Our target is the single-stranded DNA-binding protein of Francisella sp. SYW-9, or possibly one domain of it.

Here is its sequence: MSTLNRLTLIGRLGQDPEVKTTEKGLKIANFSIATNGGSKDNPTTTWHRLTVFDKSAEFVEQYYHKGDLVLVDGELENRAYNDKDGNKKYQLQIKVRRTQPLSSARSTNNSDNIPTMEDLNTVDDIAY

We start from this 74-residue minibinder: SPFSRFAARLQRLSLRDARRFIDEMERKVERRRRAGGGVSPARIRRAERTLRQLREMPDERLRAFQAFLRAMAQ

Folding the sequences together gives this model.
Amino acid sequence: MSTLNRLTLIGRLGQDPEVKTTEKGLKIANFSIATNGGSKDNPTTTWHRLTVFDKSAEFVEQYYHKGDLVLVDGELENRAYNDKDGNKKYQLQIKVRRTQPLSSARSTNNSDNIPTMEDLNTVDDIAY
Amino acid sequence: SPFSRFAARLQRLSLRDARRFIDEMERKVERRRRAGGGVSPARIRRAERTLRQLREMPDERLRAFQAFLRAMAQ
């Protein structure tokens, strides 16, 4: 019987992606996105660590920037690493399977940004 | 409802039906523009721009926008 490990997130980048290439030539991009939760009276922010590989890493390196709104579809992983003292540690992260830009924090071109809720409400007001 | 009626319908449609729905809404806004009658020209232009933007989205981007709307509906 198969198991399932999938999640979808929509959030804003906290910083530009950090990109590296392994000795075998694998390109890896790492970045974080914030999602909002909680209640109106007690809002929260959750930060998610994302890892993107190969062609997708090239894409996010070129096109993703701090503040951008993006969609991510991927799998949760608990990655092992060694800290500066050599101790093995674990970090939850998301292995990205698919990602799409939604809005650019740097662009004023409306084709780069999805419609706002106010835009959608204006459609309601005129058409209904 | 604090969630747009247009958005509520758009978010659950197939891509093909979403394209047709956007076209339908463009026609409704055009009819409203031609009819006049107390509606701000600026608001009409904003509705037209929004619908044109959605019509011009590539398929994968429109799918992602639909997913965004589904997330906001919760």
């Amino acid at each position: 019987m198969s198991t399932l490990n999938r999640l979808t997130l929509i959030g804003r980048l906290g910083q530009d992606p950090e990109v590296k290439t392994t000795e075998k030539g694998l390109k890896i991009a790492n970045f974080s996105i914030a999602t909002n939760g909680g209640s109106k009276d007690n809002p929260t922010t959750t930060w998610h660590r994302l890892t993107v590989f190969d062609k997708s890493a090239e894409f996010v390196e070129q096109y993703y920037h701090k503040g951008d709104l993006v969609l991510v579809d991927g799998e949760l992983e608990n990655r092992a690493y060694n800290d500066k003292d050599g101790n093995k540690k674990y970090q939850l992260q998301i292995k990205v399977r698919r990602t799409q830009p939604l809005s650019s924090a740097r662009s004023t071109n409306n084709s780069d940004n999805i419609p706002t809720m106010e835009d959608l409400n204006t459609v309601d007001d005129i058409a209904y | 409802s604090p969630f747009s009626r247009f958005a509520a319908r758009l978010q659950r449609l197939s891509l093909r039906d979403a394209r047709r729905f956007i076209d339908e809404m463009e026609r409704k806004v055009e009819r409203r523009r031609r009819a006049g009658g107390g509606v701000s020209p600026a608001r009409i232009r904003r509705a037209e721009r929004t619908l044109r933007q959605l019509r011009e989205m590539p398929d994968e981007r429109l799918r992602a926008f639909q997913a965004f709307l589904r997330a906001m509906a919760q």

The site on the target has two parts. One is a patch of strands that includes Ile10, Leu69, Leu71 and Leu102. The other is the largely helical C-terminal stretch, where hydrophobic Ile114, Pro115, Met117, Leu120, Val123 and Ile126 lie among acidic residues.

All the structures and binding effects we discuss are model predictions, and experiments might show something different. We compare each mutant with the running best, which at first is the starting design.

## Mutant 1: S4T

We begin in the binder's N-terminal loop, where Ser4 rests against the target's Leu120 and hydrogen-bonds to its backbone and to Asp124. With threonine here, predicted binding is essentially unchanged, so we keep serine. Thr4 loses both hydrogen bonds but touches Leu120, Asn121 and Asp124, and that broader contact may make up for them.

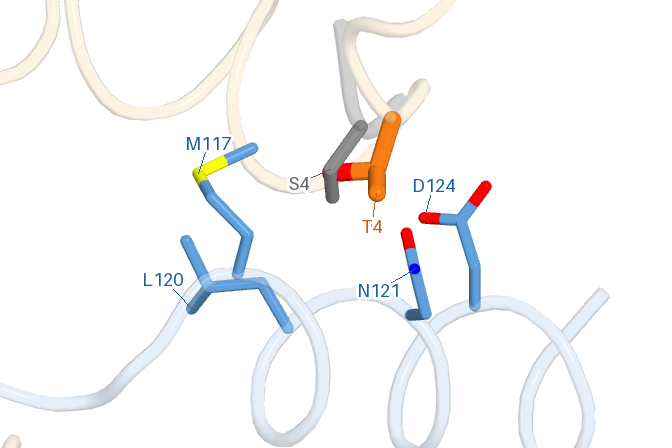
S4T, with the old side chain in gray, the new one in orange, and target residues Met117, Leu120, Asn121 and Asp124 in blue. These views use one predicted model apiece and draw its polar contacts as dashes; the text goes by what most predictions agree on, which may be fewer bonds.

## Mutant 2: K28R

Lys28, in the binder's second helix, lies against the target's Ala127. The arginine mutant ranks about the same and is set aside. Arg28 meets the same alanine, which suggests that either long, positive side chain serves.

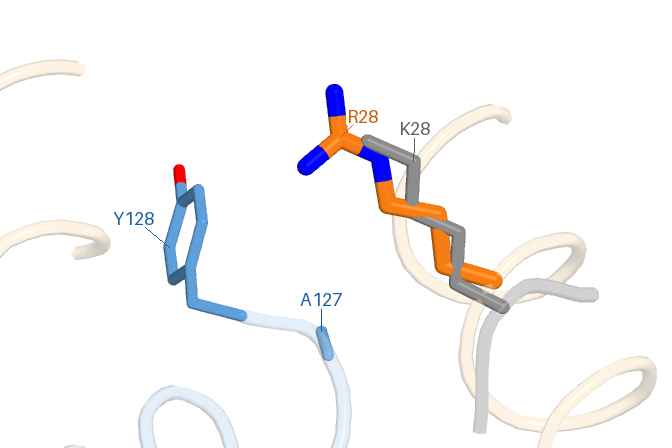
K28R beside the target's Ala127 and Tyr128.

## Mutant 3: F65I

In the binder's fourth helix, Phe65 touches the target's Ile114, Pro115 and Leu120. With isoleucine, the modelled interaction gets much weaker. Ile65 reaches only Ile114, and the binder's Ser4 and Gln53 each lose a hydrogen bond. The shorter, branched side chain probably cannot span the surface that the ring covers.

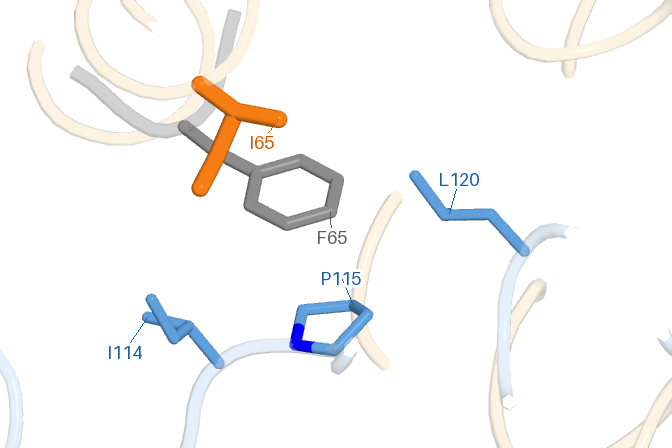
F65I with target residues Ile114, Pro115 and Leu120.

## Mutant 4: F65W

Now the same Phe65, with its three hydrophobic partners, becomes tryptophan. This mutant is expected to be a weaker binder, and phenylalanine stays. Trp65 keeps all three contacts, but the binder's Gln53 and Arg61 lose hydrogen bonds to the target's backbone, although Arg61 gains a salt bridge to the target's Asp112. Perhaps the larger ring fits only by shifting its surroundings.

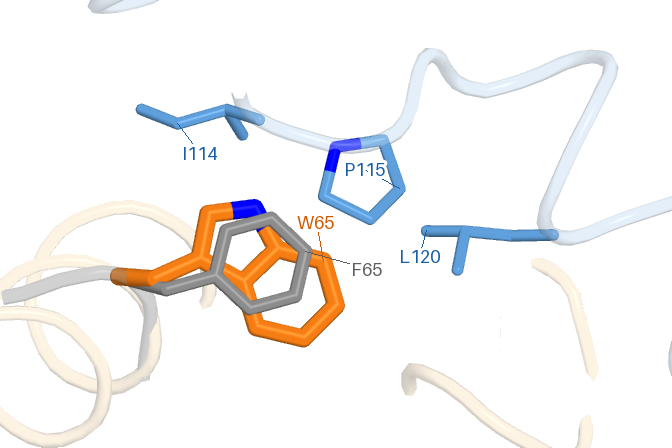
F65W near the target's Ile114, Pro115 and Leu120, with the old binder laid onto the new pose.

## Mutant 5: F68Y

One turn along, the binder's Phe68 sits among the target's Ile10, Leu69, Leu102 and Ile114. With tyrosine, predicted binding is improved, and this becomes the running best. Tyr68 touches the same residues, so the contacts do not explain what its hydroxyl adds.

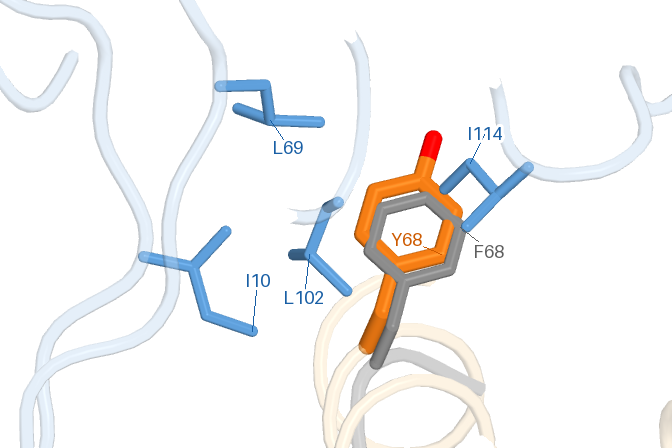
F68Y among target residues Ile10, Leu69, Leu102 and Ile114.

## Mutant 6: R61K

In the running best, Arg61 of helix 4 hydrogen-bonds to the target's backbone at Pro101, Leu102 and Ser111. The lysine mutant ranks worse. Lys61 instead makes a salt bridge with the target's Asp112 and a backbone hydrogen bond with its Tyr63, while the binder's Gln53, Ala64 and Tyr68 each lose a contact. Charge alone seems insufficient: arginine's broad guanidinium group can link several backbone carbonyls in a way that lysine hardly can.

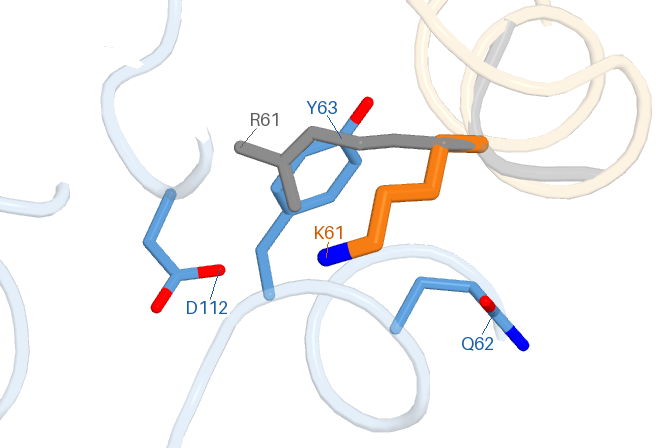
R61K with the target's Gln62, Tyr63 and Asp112, the old binder overlaid on the new pose.

## Mutant 7: E60Y

Next door, the binder's Glu60 leans on the target's Gln100. Substituting tyrosine gives a design that is inferior by the score. Tyr60 finds no lasting partner, and neighboring Arg61 loses its hydrogen bond to the target's Pro101. A flexible acid may suit this polar spot better than a bulky ring.

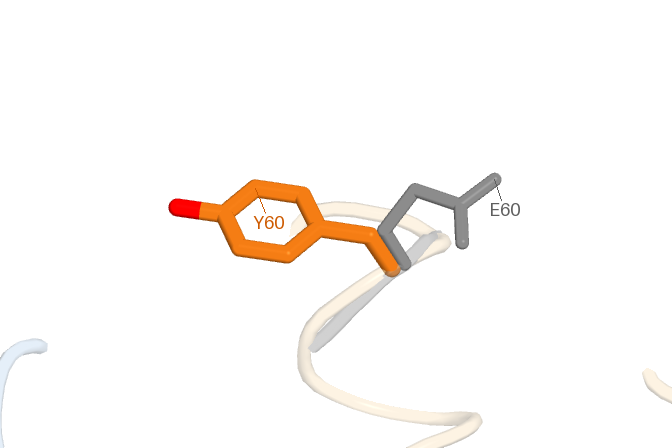
E60Y, with the old binder laid onto the new pose and no target residue close enough to draw.

## Mutant 8: K28R

The arginine substitution returns, now alongside Tyr68, at a binder lysine that still touches the target's Ala127. Predicted binding is about the same, and Lys28 stays. Arg28 keeps that contact, while the binder's Met25 parts from the target's Ala127 and Tyr128, apparently at little cost.

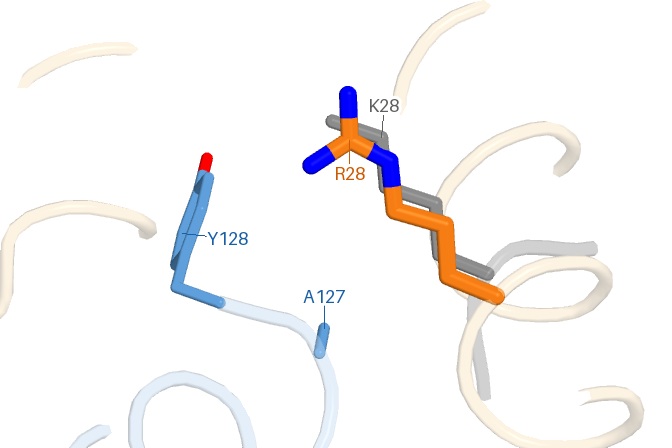
K28R next to target residues Ala127 and Tyr128.

## Mutant 9: A67G

Ala67, in binder helix 4, only grazes the target's Ile10 and Leu71. With glycine, predicted binding is reduced. Gly67 makes no consistent contact, the binder's Gln53 leaves the target's Pro115, and its Arg61 loses the bond to the target's Pro101. Because glycine favors helices much less than alanine does, a loosened helix is a plausible cause.

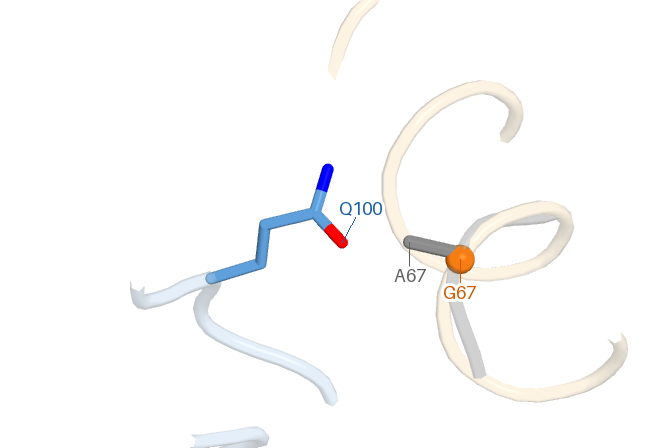
A67G and the target's Gln100, with the old binder superimposed on the new pose.

## Mutant 10: V39I

Val39, in the loop between binder helices 2 and 3, just brushes the target's Ile126. The isoleucine mutant ranks about level with the running best and is not kept. Ile39 settles against Ile126, but the binder's Ala47 loses contact with that residue, so one contact may simply replace another.

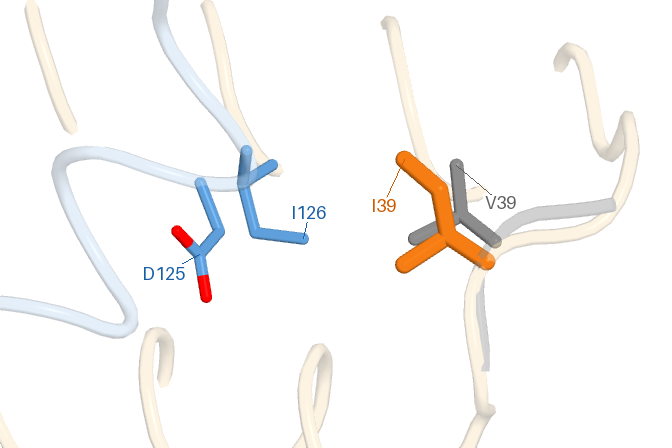
V39I beside the target's Asp125 and Ile126.

## Mutant 11: T50V

In the binder's third helix, Thr50 touches the target's Pro115, Asp119 and Val123. With valine, the modelled interaction gets stronger, and the running best is now F68Y+T50V. Val50 has the same partners and nearly the same shape, with a methyl in place of the hydroxyl. That likely suits the nonpolar surfaces of Pro115 and Val123, where a hydroxyl would shed water for little return.

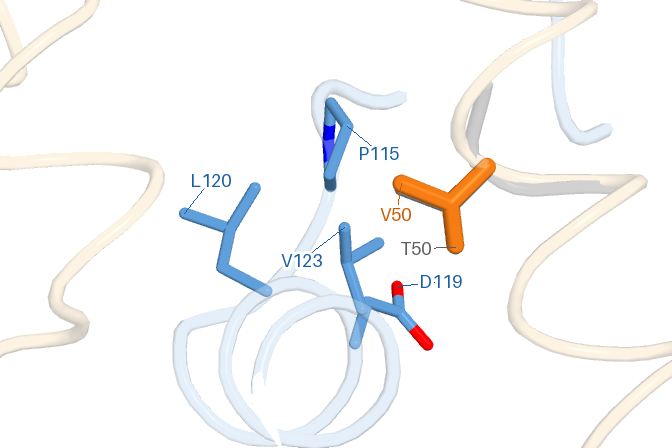
T50V with target residues Pro115, Asp119, Leu120 and Val123.

## Mutant 12: F6Y

Phe6, in the binder's first helix, lies on the target's Leu120 and Val123, and its backbone hydrogen-bonds to Asp124. The tyrosine mutant is expected to be a weaker binder. Tyr6 preserves these interactions, though the binder's Arg46, Gln53 and Arg61 each lose a contact. The local contacts offer no clear reason, but the hydroxyl may sit poorly in this hydrophobic setting.

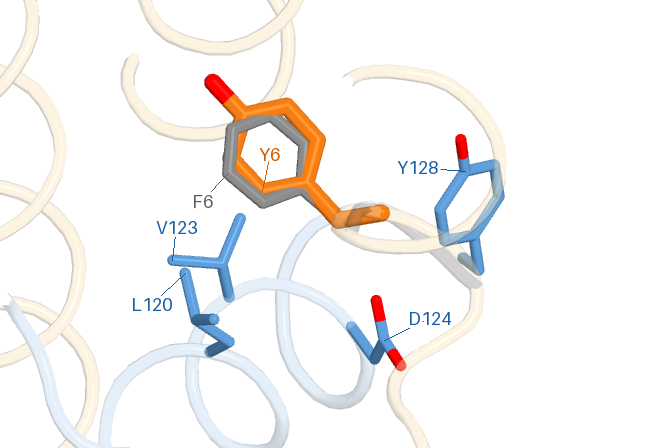
F6Y near the target's Leu120, Val123, Asp124 and Tyr128.

## Mutant 13: V29G

Val29, in binder helix 2, rests on the target's Ile126. Glycine leaves predicted binding about where it is, and we retain valine. Gly29 hardly reaches Ile126, and the binder's Arg32 and Ile44 also stop packing against it. New contacts from the binder's Pro2, Met25 and Val39 may compensate, or this end of the site may contribute little.

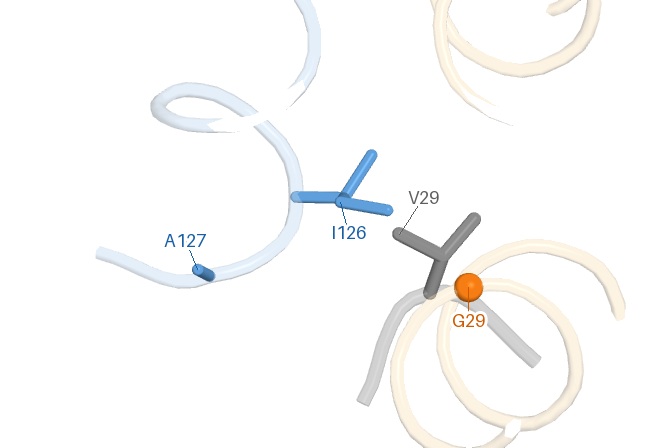
V29G beside target residues Ile126 and Ala127.

## Mutant 14: S4K

Back in the binder's N-terminal loop, Ser4 touches the target's Leu120 and Asn121 and hydrogen-bonds to Asp124 and the Leu120 backbone. The lysine mutant is comparable by the score, so serine remains. Lys4 gives up those bonds, lies along Asn121 and Asp124, and forms a salt bridge with the target's Asp125, seemingly an even trade.

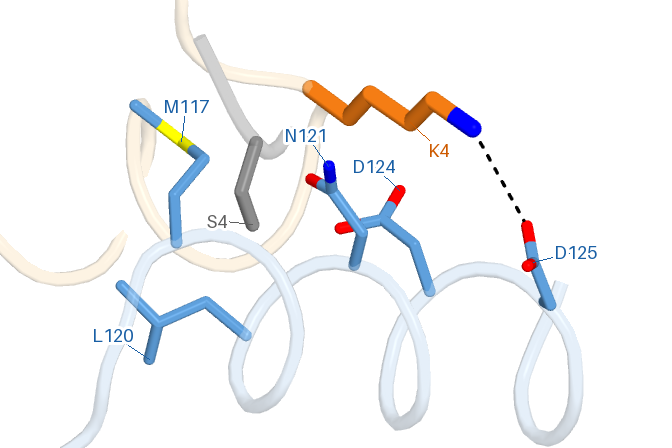
S4K with the target's Met117, Leu120, Asn121, Asp124 and Asp125.

## Mutant 15: S4E

The same serine, with the same partners, now becomes glutamate. This mutant ranks worse. Glu4 loses the hydrogen bonds and only skims the target's Asn121 and Asp124. Threonine and lysine lose those bonds without penalty, so the likelier problem is repulsion from the acidic target, with little contact gained in exchange.

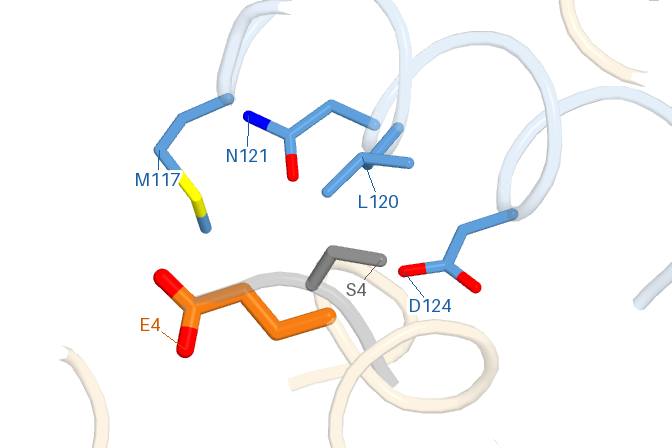
S4E with the target's Met117, Leu120, Asn121 and Asp124.

## Mutant 16: Y68L

In helix 4 of the running best, Tyr68 contacts the target's Ile10, Leu69 and Ile114. With leucine, predicted binding is sharply reduced. Leu68 holds only Ile10, and the binder's Ala64 loses the target's Leu71. Both phenylalanine and tyrosine reach from the strands across to Ile114, which suggests that this position needs the span of a ring.

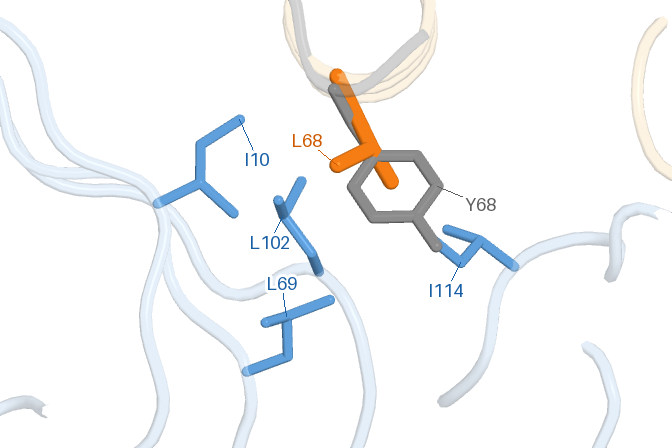
Y68L among target residues Ile10, Leu69, Leu102 and Ile114.

## What this target wants

The best design overall is F68Y+T50V, which ranks far better than the start.

Here is its sequence: SPFSRFAARLQRLSLRDARRFIDEMERKVERRRRAGGGVSPARIRRAERVLRQLREMPDERLRAFQAYLRAMAQ

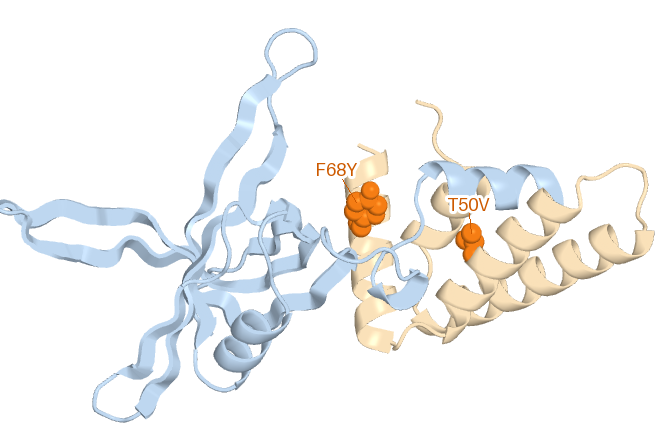
The whole final complex, with the target in pale blue, the binder in pale orange, and the side chains that differ from the start as orange spheres.

The predictions favor a binder anchored by helix 4, where the target's strands meet its C-terminal stretch. At binder position 68 they prefer an aromatic ring, tyrosine over phenylalanine. At 65 they prefer phenylalanine, with tryptophan worse and isoleucine much worse. Around these rings they favor Arg61 for bonding to the target's backbone, alanine over glycine at 67, and Glu60, which pairs with the target's Arg98 in the final model.

Facing the target's Pro115, Leu120 and Val123, the predictions favor nonpolar binder side chains: valine at 50 and phenylalanine at 6. The binder's Arg43 and Arg46 form salt bridges with the surrounding acids, though no mutant tests them. Binder positions 28, 29 and 39 tolerate the substitutions tried, and position 4 accepts serine, threonine or lysine.

By these predictions, we should avoid smaller aliphatic residues at 65 and 68 above all, and also lysine at 61, tyrosine at 6 or 60, glycine at 67, and a negative charge at 4.